Tuning a minibinder against a DUF91 domain-containing protein

The target is a DUF91 domain-containing protein, with this sequence: MMCEEMGFNAVKELSTIDGARIDLAILRENEKILAIEFENSYKWIKQRVLYNAIKVHRDGFSRLWIVYPFNNKPLRNSWVGSFIEELGVEVEVVHPKEVEEKVRNFLASLVGYDSKL

The starting minibinder is: SSSSSSSSSSLAKAFKAKVEKAAKAFLKEKGDVSDEVMEELEELIKKLVKELPKILSPEALEDVRDEVLEKVMRPRMEKYRQKLFELLV

The two are predicted to dock like this:
Amino acid sequence: MMCEEMGFNAVKELSTIDGARIDLAILRENEKILAIEFENSYKWIKQRVLYNAIKVHRDGFSRLWIVYPFNNKPLRNSWVGSFIEELGVEVEVVHPKEVEEKVRNFLASLVGYDSKL
Amino acid sequence: SSSSSSSSSSLAKAFKAKVEKAAKAFLKEKGDVSDEVMEELEELIKKLVKELPKILSPEALEDVRDEVLEKVMRPRMEKYRQKLFELLV
């Protein structure tokens, strides 16, 4: 609903060219705008972030949000964050309570001053 | 025989269930999942894991912590995921 009103297409469980799945993908015409992945693996979160960054990069995304509830910061002080930056994917860790508002604000910023009539 | 007590794996599973029960009760009481609540949950689980019998290896104690955190949060993460799908899709 919200995505269509703003000119975006949201797809759940987007199949990648490598046969994996992206939890939620936001597209606009010919453009892959944002990939969103939900994760709650406390022990393996760094490996999960790395895997997801590679997965979405290979499918043409340059922006990834990892929705993650725990306070162990996988990108802070880690080689994983540096490697993903070199790969060319902008990765953010987003708290589950904040993701709805963050998506709304992000899409509005892409549409410009008046996101909708 | 002298080594017939519950195996490490079986003992860890029993204590994991106790820690899970406490973690689920904590989340039910809080109702909300703010950064502060998540910090409190992590501290609660860390304290409970420290109370487990020392016959468990450090790796087994960490596994209990990690598995409980993942398990108790999975339903809440799924609810957030579905809520986001309903908003966007």

Every structure and every change in binding described here is a computer prediction, not a measurement.

The binder with D63->P is predicted to be a far weaker hit than the starting design. D63 sits in the binder's third helix and forms a salt bridge with the target's K43. Proline has no charge to offer and lacks the backbone NH that a helix relies on. Either could matter, but the variant has no reliable modelled pose to tell them apart.

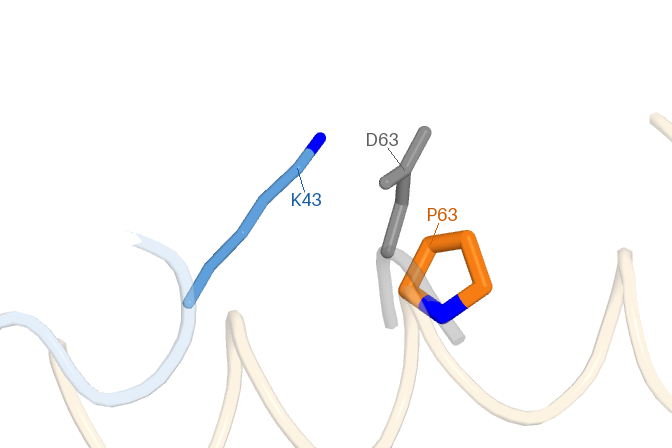
D63->P beside the target's K43, with the old side chain in gray, the new one in orange and target residues in blue. In every panel, a dashed line is a polar contact in that particular model; the text goes by what most predictions agree on, which may be fewer bonds.

Carrying L69->W, the binder is expected to bind far worse than the best design so far. L69, on the same helix, rests against the target's aromatic Y42 and F70. With tryptophan there, the binder cannot be placed on the target with confidence. A likely reason is that the space suits a leucine and cannot take a rigid double ring.

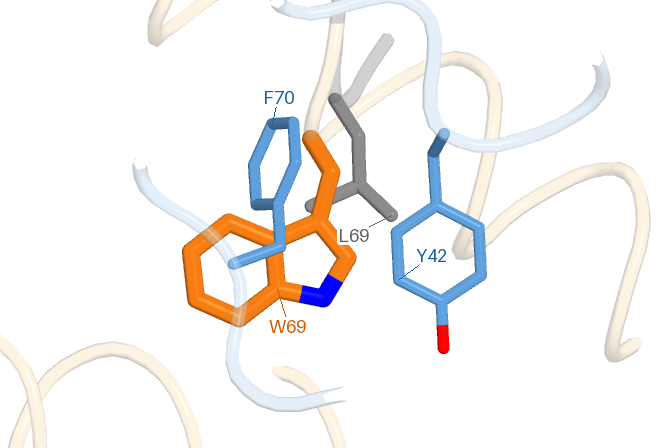
L69->W with the target's Y42 and F70.

Benchmarked against the best design so far, the E42->K candidate ranks lower for predicted binding. In the binder's second helix, E42 lies against the target's Y42, while the lysine hydrogen bonds to the target's N71. An exposed hydrogen bond competes with water, so it may be poor payment for the lost packing. The reversed charge could also play a part.

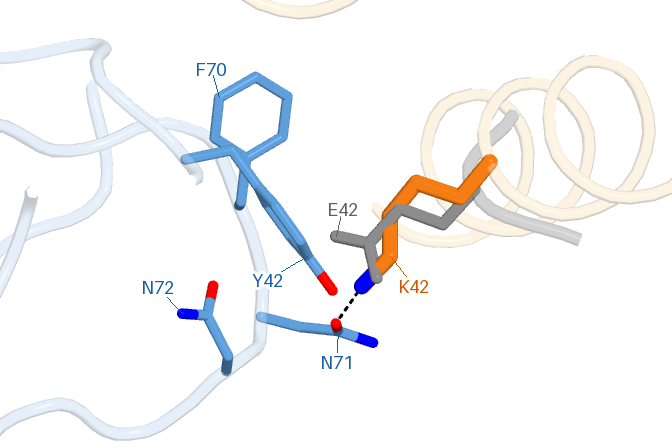
E42->K among the target's Y42, F70, N71 and N72.

With M77->A, the binder is a far weaker predicted hit than the best design so far. M77 reaches from the third helix into a mostly hydrophobic pocket lined by the target's F38, N40, V67, P69 and P96. Alanine only grazes N40. Neighboring contacts shift too, but the emptied pocket is the likeliest cause.

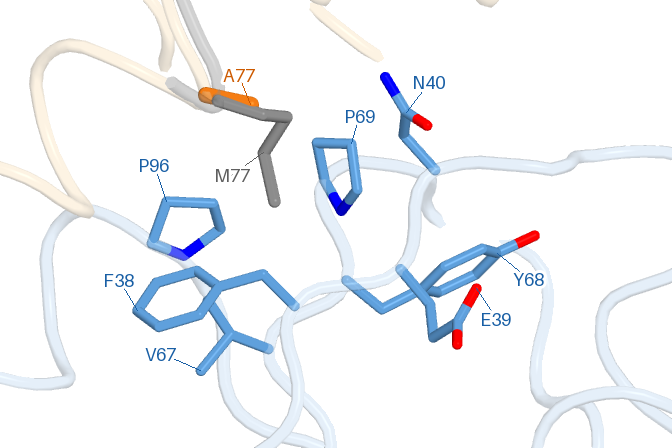
M77->A at the target site that includes F38, N40, V67, P69 and P96.

Carrying L84->F, the binder is predicted to bind much like the best design so far. L84, further along the third helix, nestles among the target's L24, I36, F38, V99 and E100. Phenylalanine keeps those partners and also reaches V103, while the binder's M38 and F85 lose some packing. This greasy patch seems to have room for a ring without rewarding it, so leucine stays.

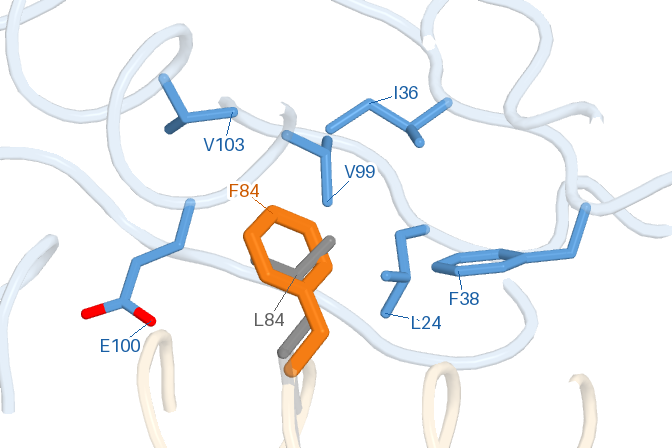
L84->F surrounded by the target's L24, I36, F38, V99, E100 and V103.

Set against the best design so far, the Y80->R candidate ranks higher for predicted binding. Both side chains lie along the target's P96 and K97, since arginine's long carbon stem can pack much as a ring does. Over on the second helix, the binder's D35 trades a hydrogen bond to the target's H95 for contact with K97, and the binder's E42 settles against the target's F70 and N71 as M38 lets go. The gain may come from this resettling, though the contacts don't clearly explain it. R80 is carried forward.

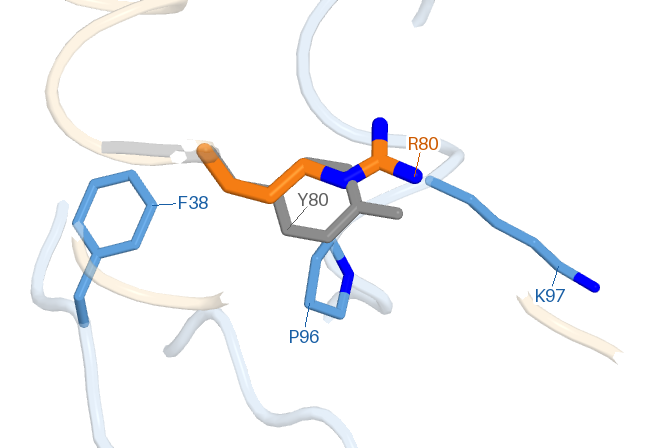
Y80->R near the target's F38, P96 and K97.

The binder with K46->H and R81->S is predicted to be a comparable hit to the best design so far. On the second helix, histidine leans on the target's Y42 just as lysine does. On the third, serine still touches the target's F38 but gives up arginine's salt bridges to E13 and D23. The binder's Q82 gains a hydrogen bond to the target's K12. The salt bridges may be dispensable, or other changes may mask their loss. Neither swap is kept.

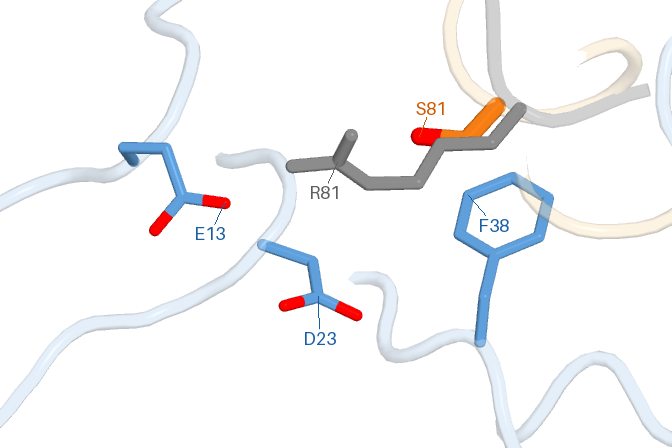
R81->S with the target's E13, D23 and F38.

Carrying R81->M, the binder is expected to bind worse than the best design so far. Methionine replaces the salt bridges with packing against the target's D23 and L24, and it keeps F38. Lost charge is an incomplete explanation, because the serine candidate loses it too. Perhaps a greasy side chain sits badly beside an acid, or disturbs its neighbors: the binder's L84 and L88 slip off the target's I36 and V103, respectively.

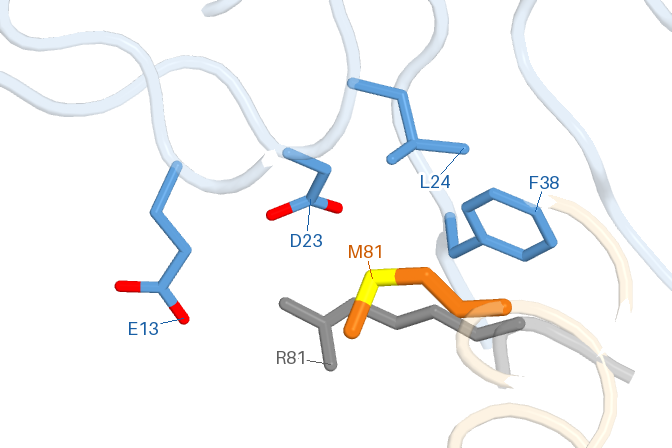
R81->M beside the target's E13, D23, L24 and F38.

Compared with the best design so far, the F85->I candidate ranks about equally for predicted binding. Near the end of the third helix, F85 touches the target's K12 and L24, whereas isoleucine reaches only K12. The ring's contact with L24 appears to add little. F85 remains.

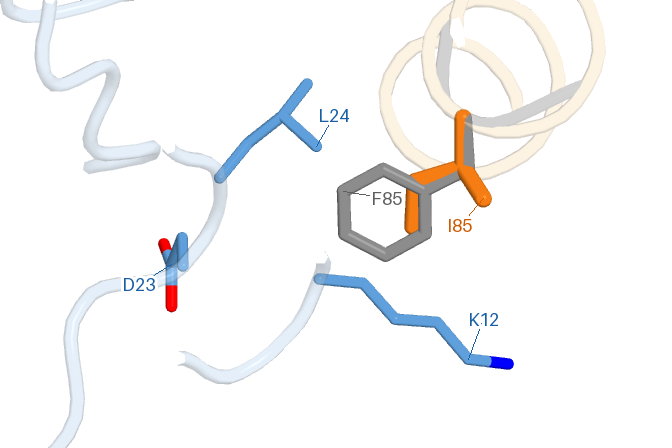
F85->I next to the target's K12, D23 and L24.

The binder with M77->K comes out as a far weaker predicted hit than the best design so far. Lysine is about as long as methionine, but it leaves the target's V67, P69 and P96 and lies along F38, E39 and N40. Burying a charge is costly, which probably keeps it out of the pocket. Together with the alanine result, this suggests that the position needs both bulk and hydrophobic character.

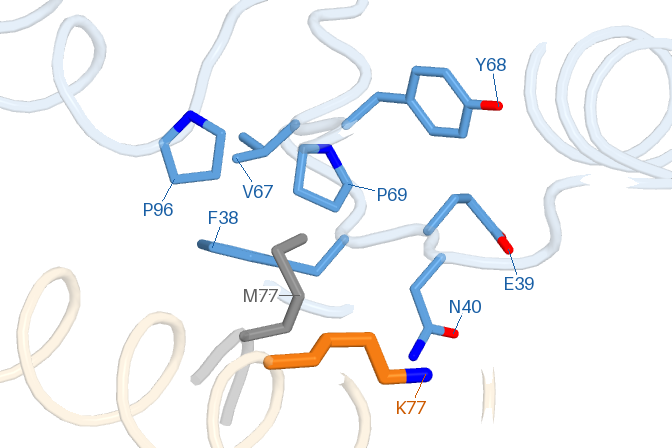
M77->K with target residues including F38, E39, N40, V67, P69 and P96.

Carrying E86->Q, the binder is modelled to bind like the best design so far. Either side chain, late in the third helix, merely brushes the target's M1, so the charge has little to act on. The binder's L88 and V89 lose their backbone hydrogen bonds to M1 at no evident cost. The swap is not adopted.

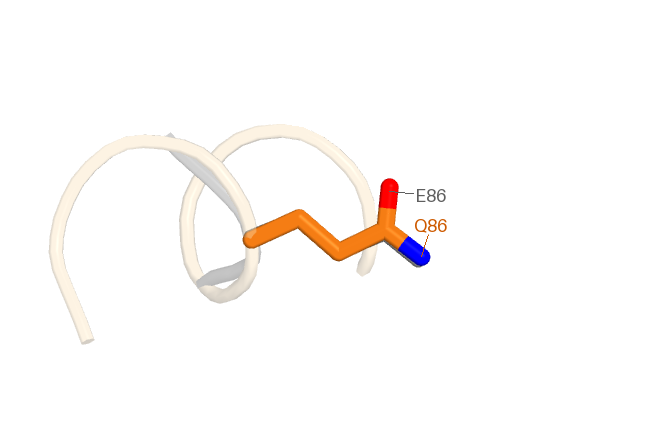
E86->Q, with no target residue close enough to be drawn.

Benchmarked against the best design so far, the candidate with R80->W and V89->Y ranks lower for predicted binding. Tryptophan keeps the target's P96 but loses K97, and the binder's E42 comes away from the target's N71. At the binder's tip, tyrosine repeats valine's backbone bond to the target's M1 and its packing on A10. Position 80 is the likelier culprit, since arginine also outdoes tyrosine there, but the paired swaps leave that unproven.

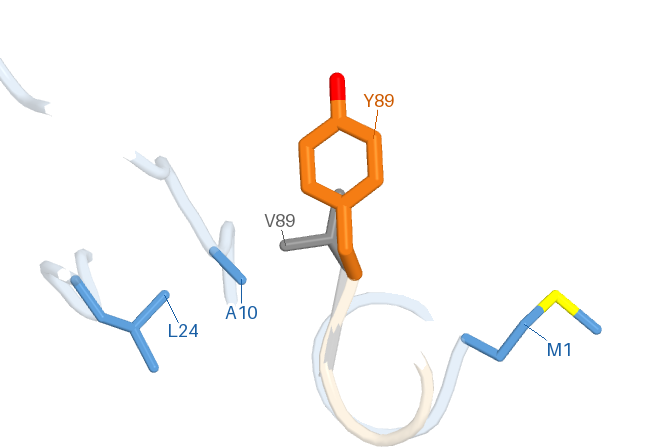
V89->Y near the target's M1, A10 and L24.

With D35->P and K46->L, the binder is predicted to be a far weaker hit than the best design so far. Both swaps fall in the second helix. Position 35 leaves the target's K97 and makes a backbone hydrogen bond to N71, while leucine loses lysine's hold on the target's Y42. Between them, the binder's E42 parts from the target's F70 and N71. Proline may be distorting or shifting the helix, though the leucine could share the blame.

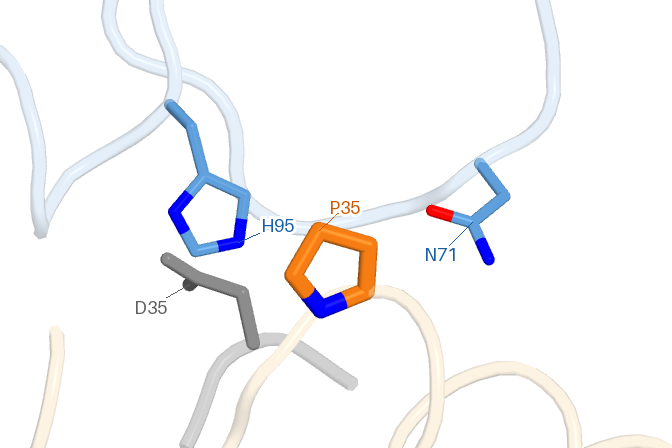
D35->P with the target's N71 and H95, the old binder laid onto the new pose.

Carrying M73->F, the binder is predicted to bind better than the best design so far. This residue sits one turn before the binder's M77 and faces the target's P69 and F70 both before and after the swap. The gain therefore probably reflects a better fit to the same partners: a flat ring pairs well with proline and with another aromatic, and it has less flexibility to lose than methionine. F73 joins R80 in the design.

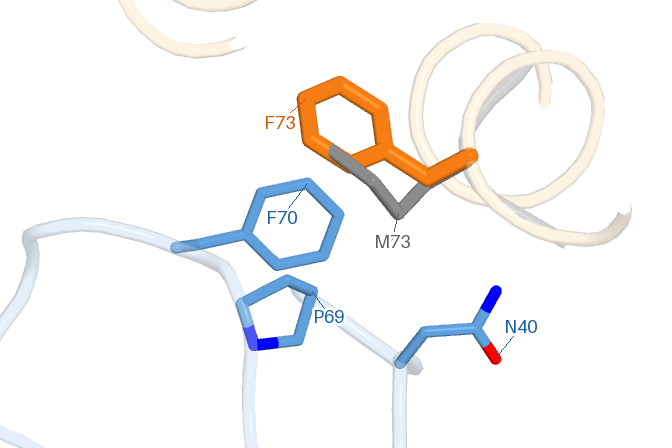
M73->F facing the target's N40, P69 and F70.

Next to the best design so far, the L84->Q candidate ranks lower for predicted binding. Glutamine keeps the target's F38 and V99 but loses L24, I36 and E100, and the binder's neighboring K83 loses its salt bridge to E100. Since phenylalanine is tolerated here, the trouble is probably a polar amide in a hydrophobic patch.

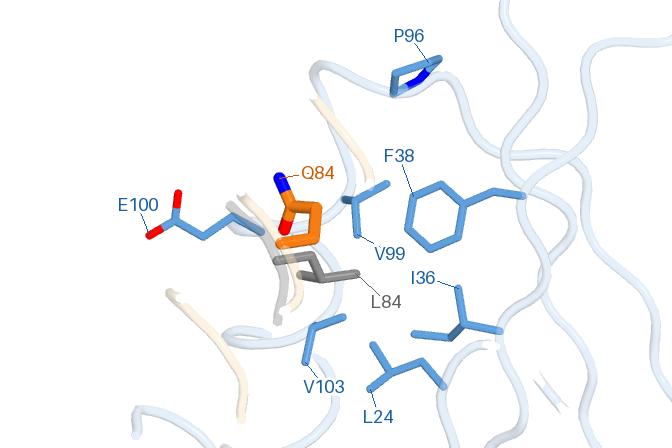
L84->Q among target residues including L24, I36, F38, V99 and E100.

The binder with E43->I and E70->D is a comparable predicted hit to the best design so far. Isoleucine, on the second helix, drops a hydrogen bond to the target's N71. On the third helix, the binder's E70 hydrogen bonds to the target's S41 and to the backbone of Y42. The shorter aspartate bonds to N40 instead, and the backbone link to N40 survives. These polar contacts look negotiable, and neither swap is kept.

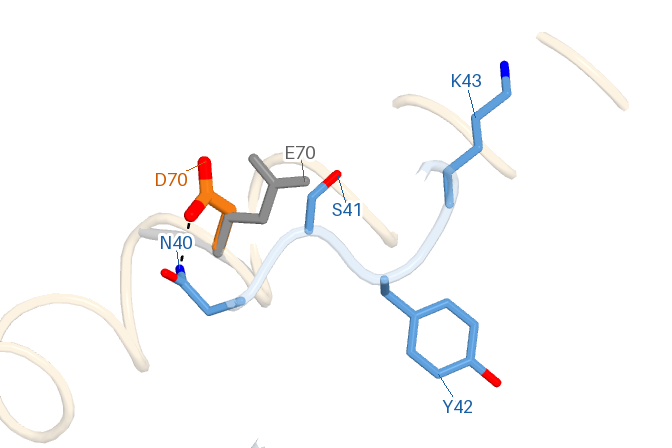
E70->D along the target's N40, S41, Y42 and K43.

Carrying E70->Y and R76->Y, the binder is expected to bind better than the best design so far. Y70 keeps the backbone link to the target's N40 and packs against N40 and S41, giving up glutamate's other hydrogen bonds. R76, also on the third helix, has no consistent partner, but Y76 rests on the target's P96, another meeting of ring and proline. The binder's R80 leaves the target's K97 for a hydrogen bond to the P96 backbone and a salt bridge with E100. This candidate alone cannot divide the credit, and both swaps go forward.

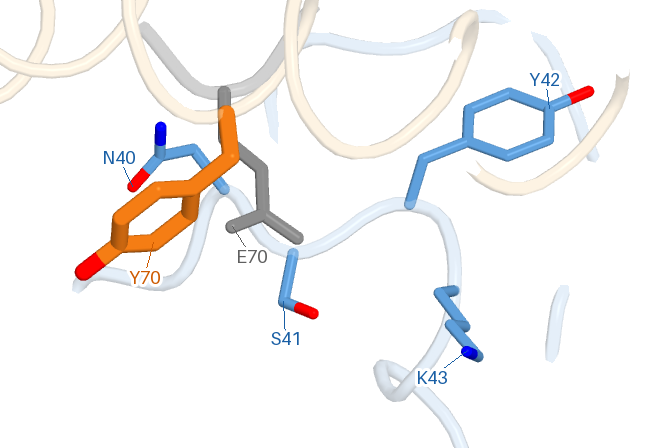
E70->Y beside the target's N40, S41, Y42 and K43.

Benchmarked against the best design so far, the candidate with F85->Y and L87->I ranks about equally for predicted binding. Y85 keeps the target's K12 and L24, and adds packing on D23 and a hydrogen bond to its backbone. I87 stays on the target's E100 but exchanges packing on M2 for a backbone bond to it. The binder's R80 loses its hydrogen bond to the target's P96. These trades at the helix end bring no clear benefit and are left behind.

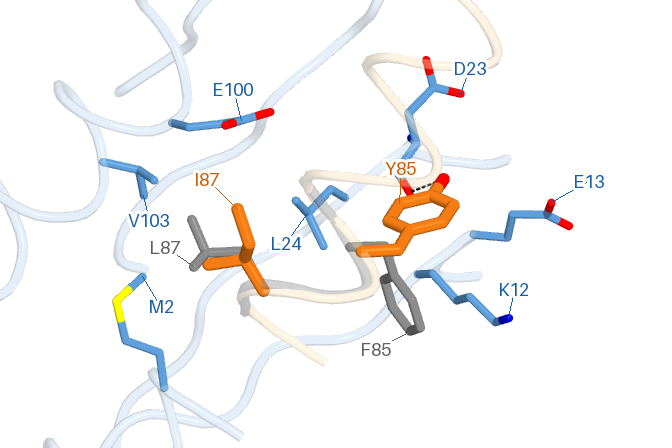
F85->Y and L87->I with target residues including M2, K12, D23, L24 and E100.

The binder with S3->A and Y70->E is predicted to be a comparable hit to the best design so far. Position 3, in the binder's opening loop, makes no lasting contact with the target in either form. The restored glutamate makes the same contacts with the target's N40 and S41 as tyrosine. That suggests the earlier gain from the two tyrosines comes mainly from Y76. Neither swap is adopted.

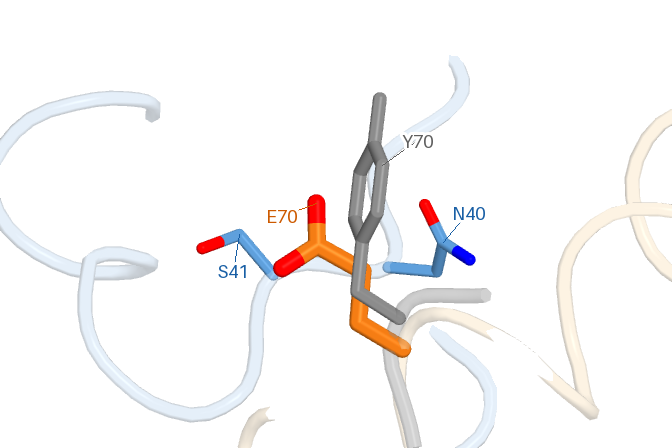
Y70->E with the target's N40 and S41.

The best design overall carries E70->Y, M73->F, R76->Y and Y80->R. It ranks far above the start for predicted binding, with a confidently modelled interface.

Its sequence is: SSSSSSSSSSLAKAFKAKVEKAAKAFLKEKGDVSDEVMEELEELIKKLVKELPKILSPEALEDVRDEVLYKVFRPYMEKRRQKLFELLV

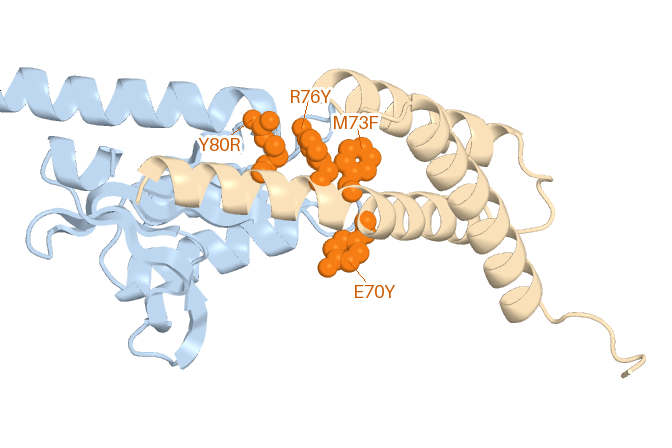
The whole final complex, with the target in pale blue, the binder in pale orange and the side chains that differ from the start as orange spheres.

For this target, the predictions favor a long helix with well-fitted hydrophobic side chains. The binder needs something like methionine at 77 to fill the pocket around the target's F38, V67, P69 and P96, and leucine or phenylalanine at 84 for the patch around L24, I36 and V99. Leucine suits binder position 69, against the target's Y42 and F70. Aromatic rings are favored at 73 and probably 76, where they meet the target's P69 and P96, and arginine is favored at 80, within reach of the target's E100. Binder positions 70, 85, 86 and 87 look more forgiving.

The predictions argue against a small or charged residue at binder position 77, a polar one at 84, tryptophan at 69, lysine at 42 and methionine at 81. Proline in the contacting helices is also best avoided, clearly at 63 and probably at 35.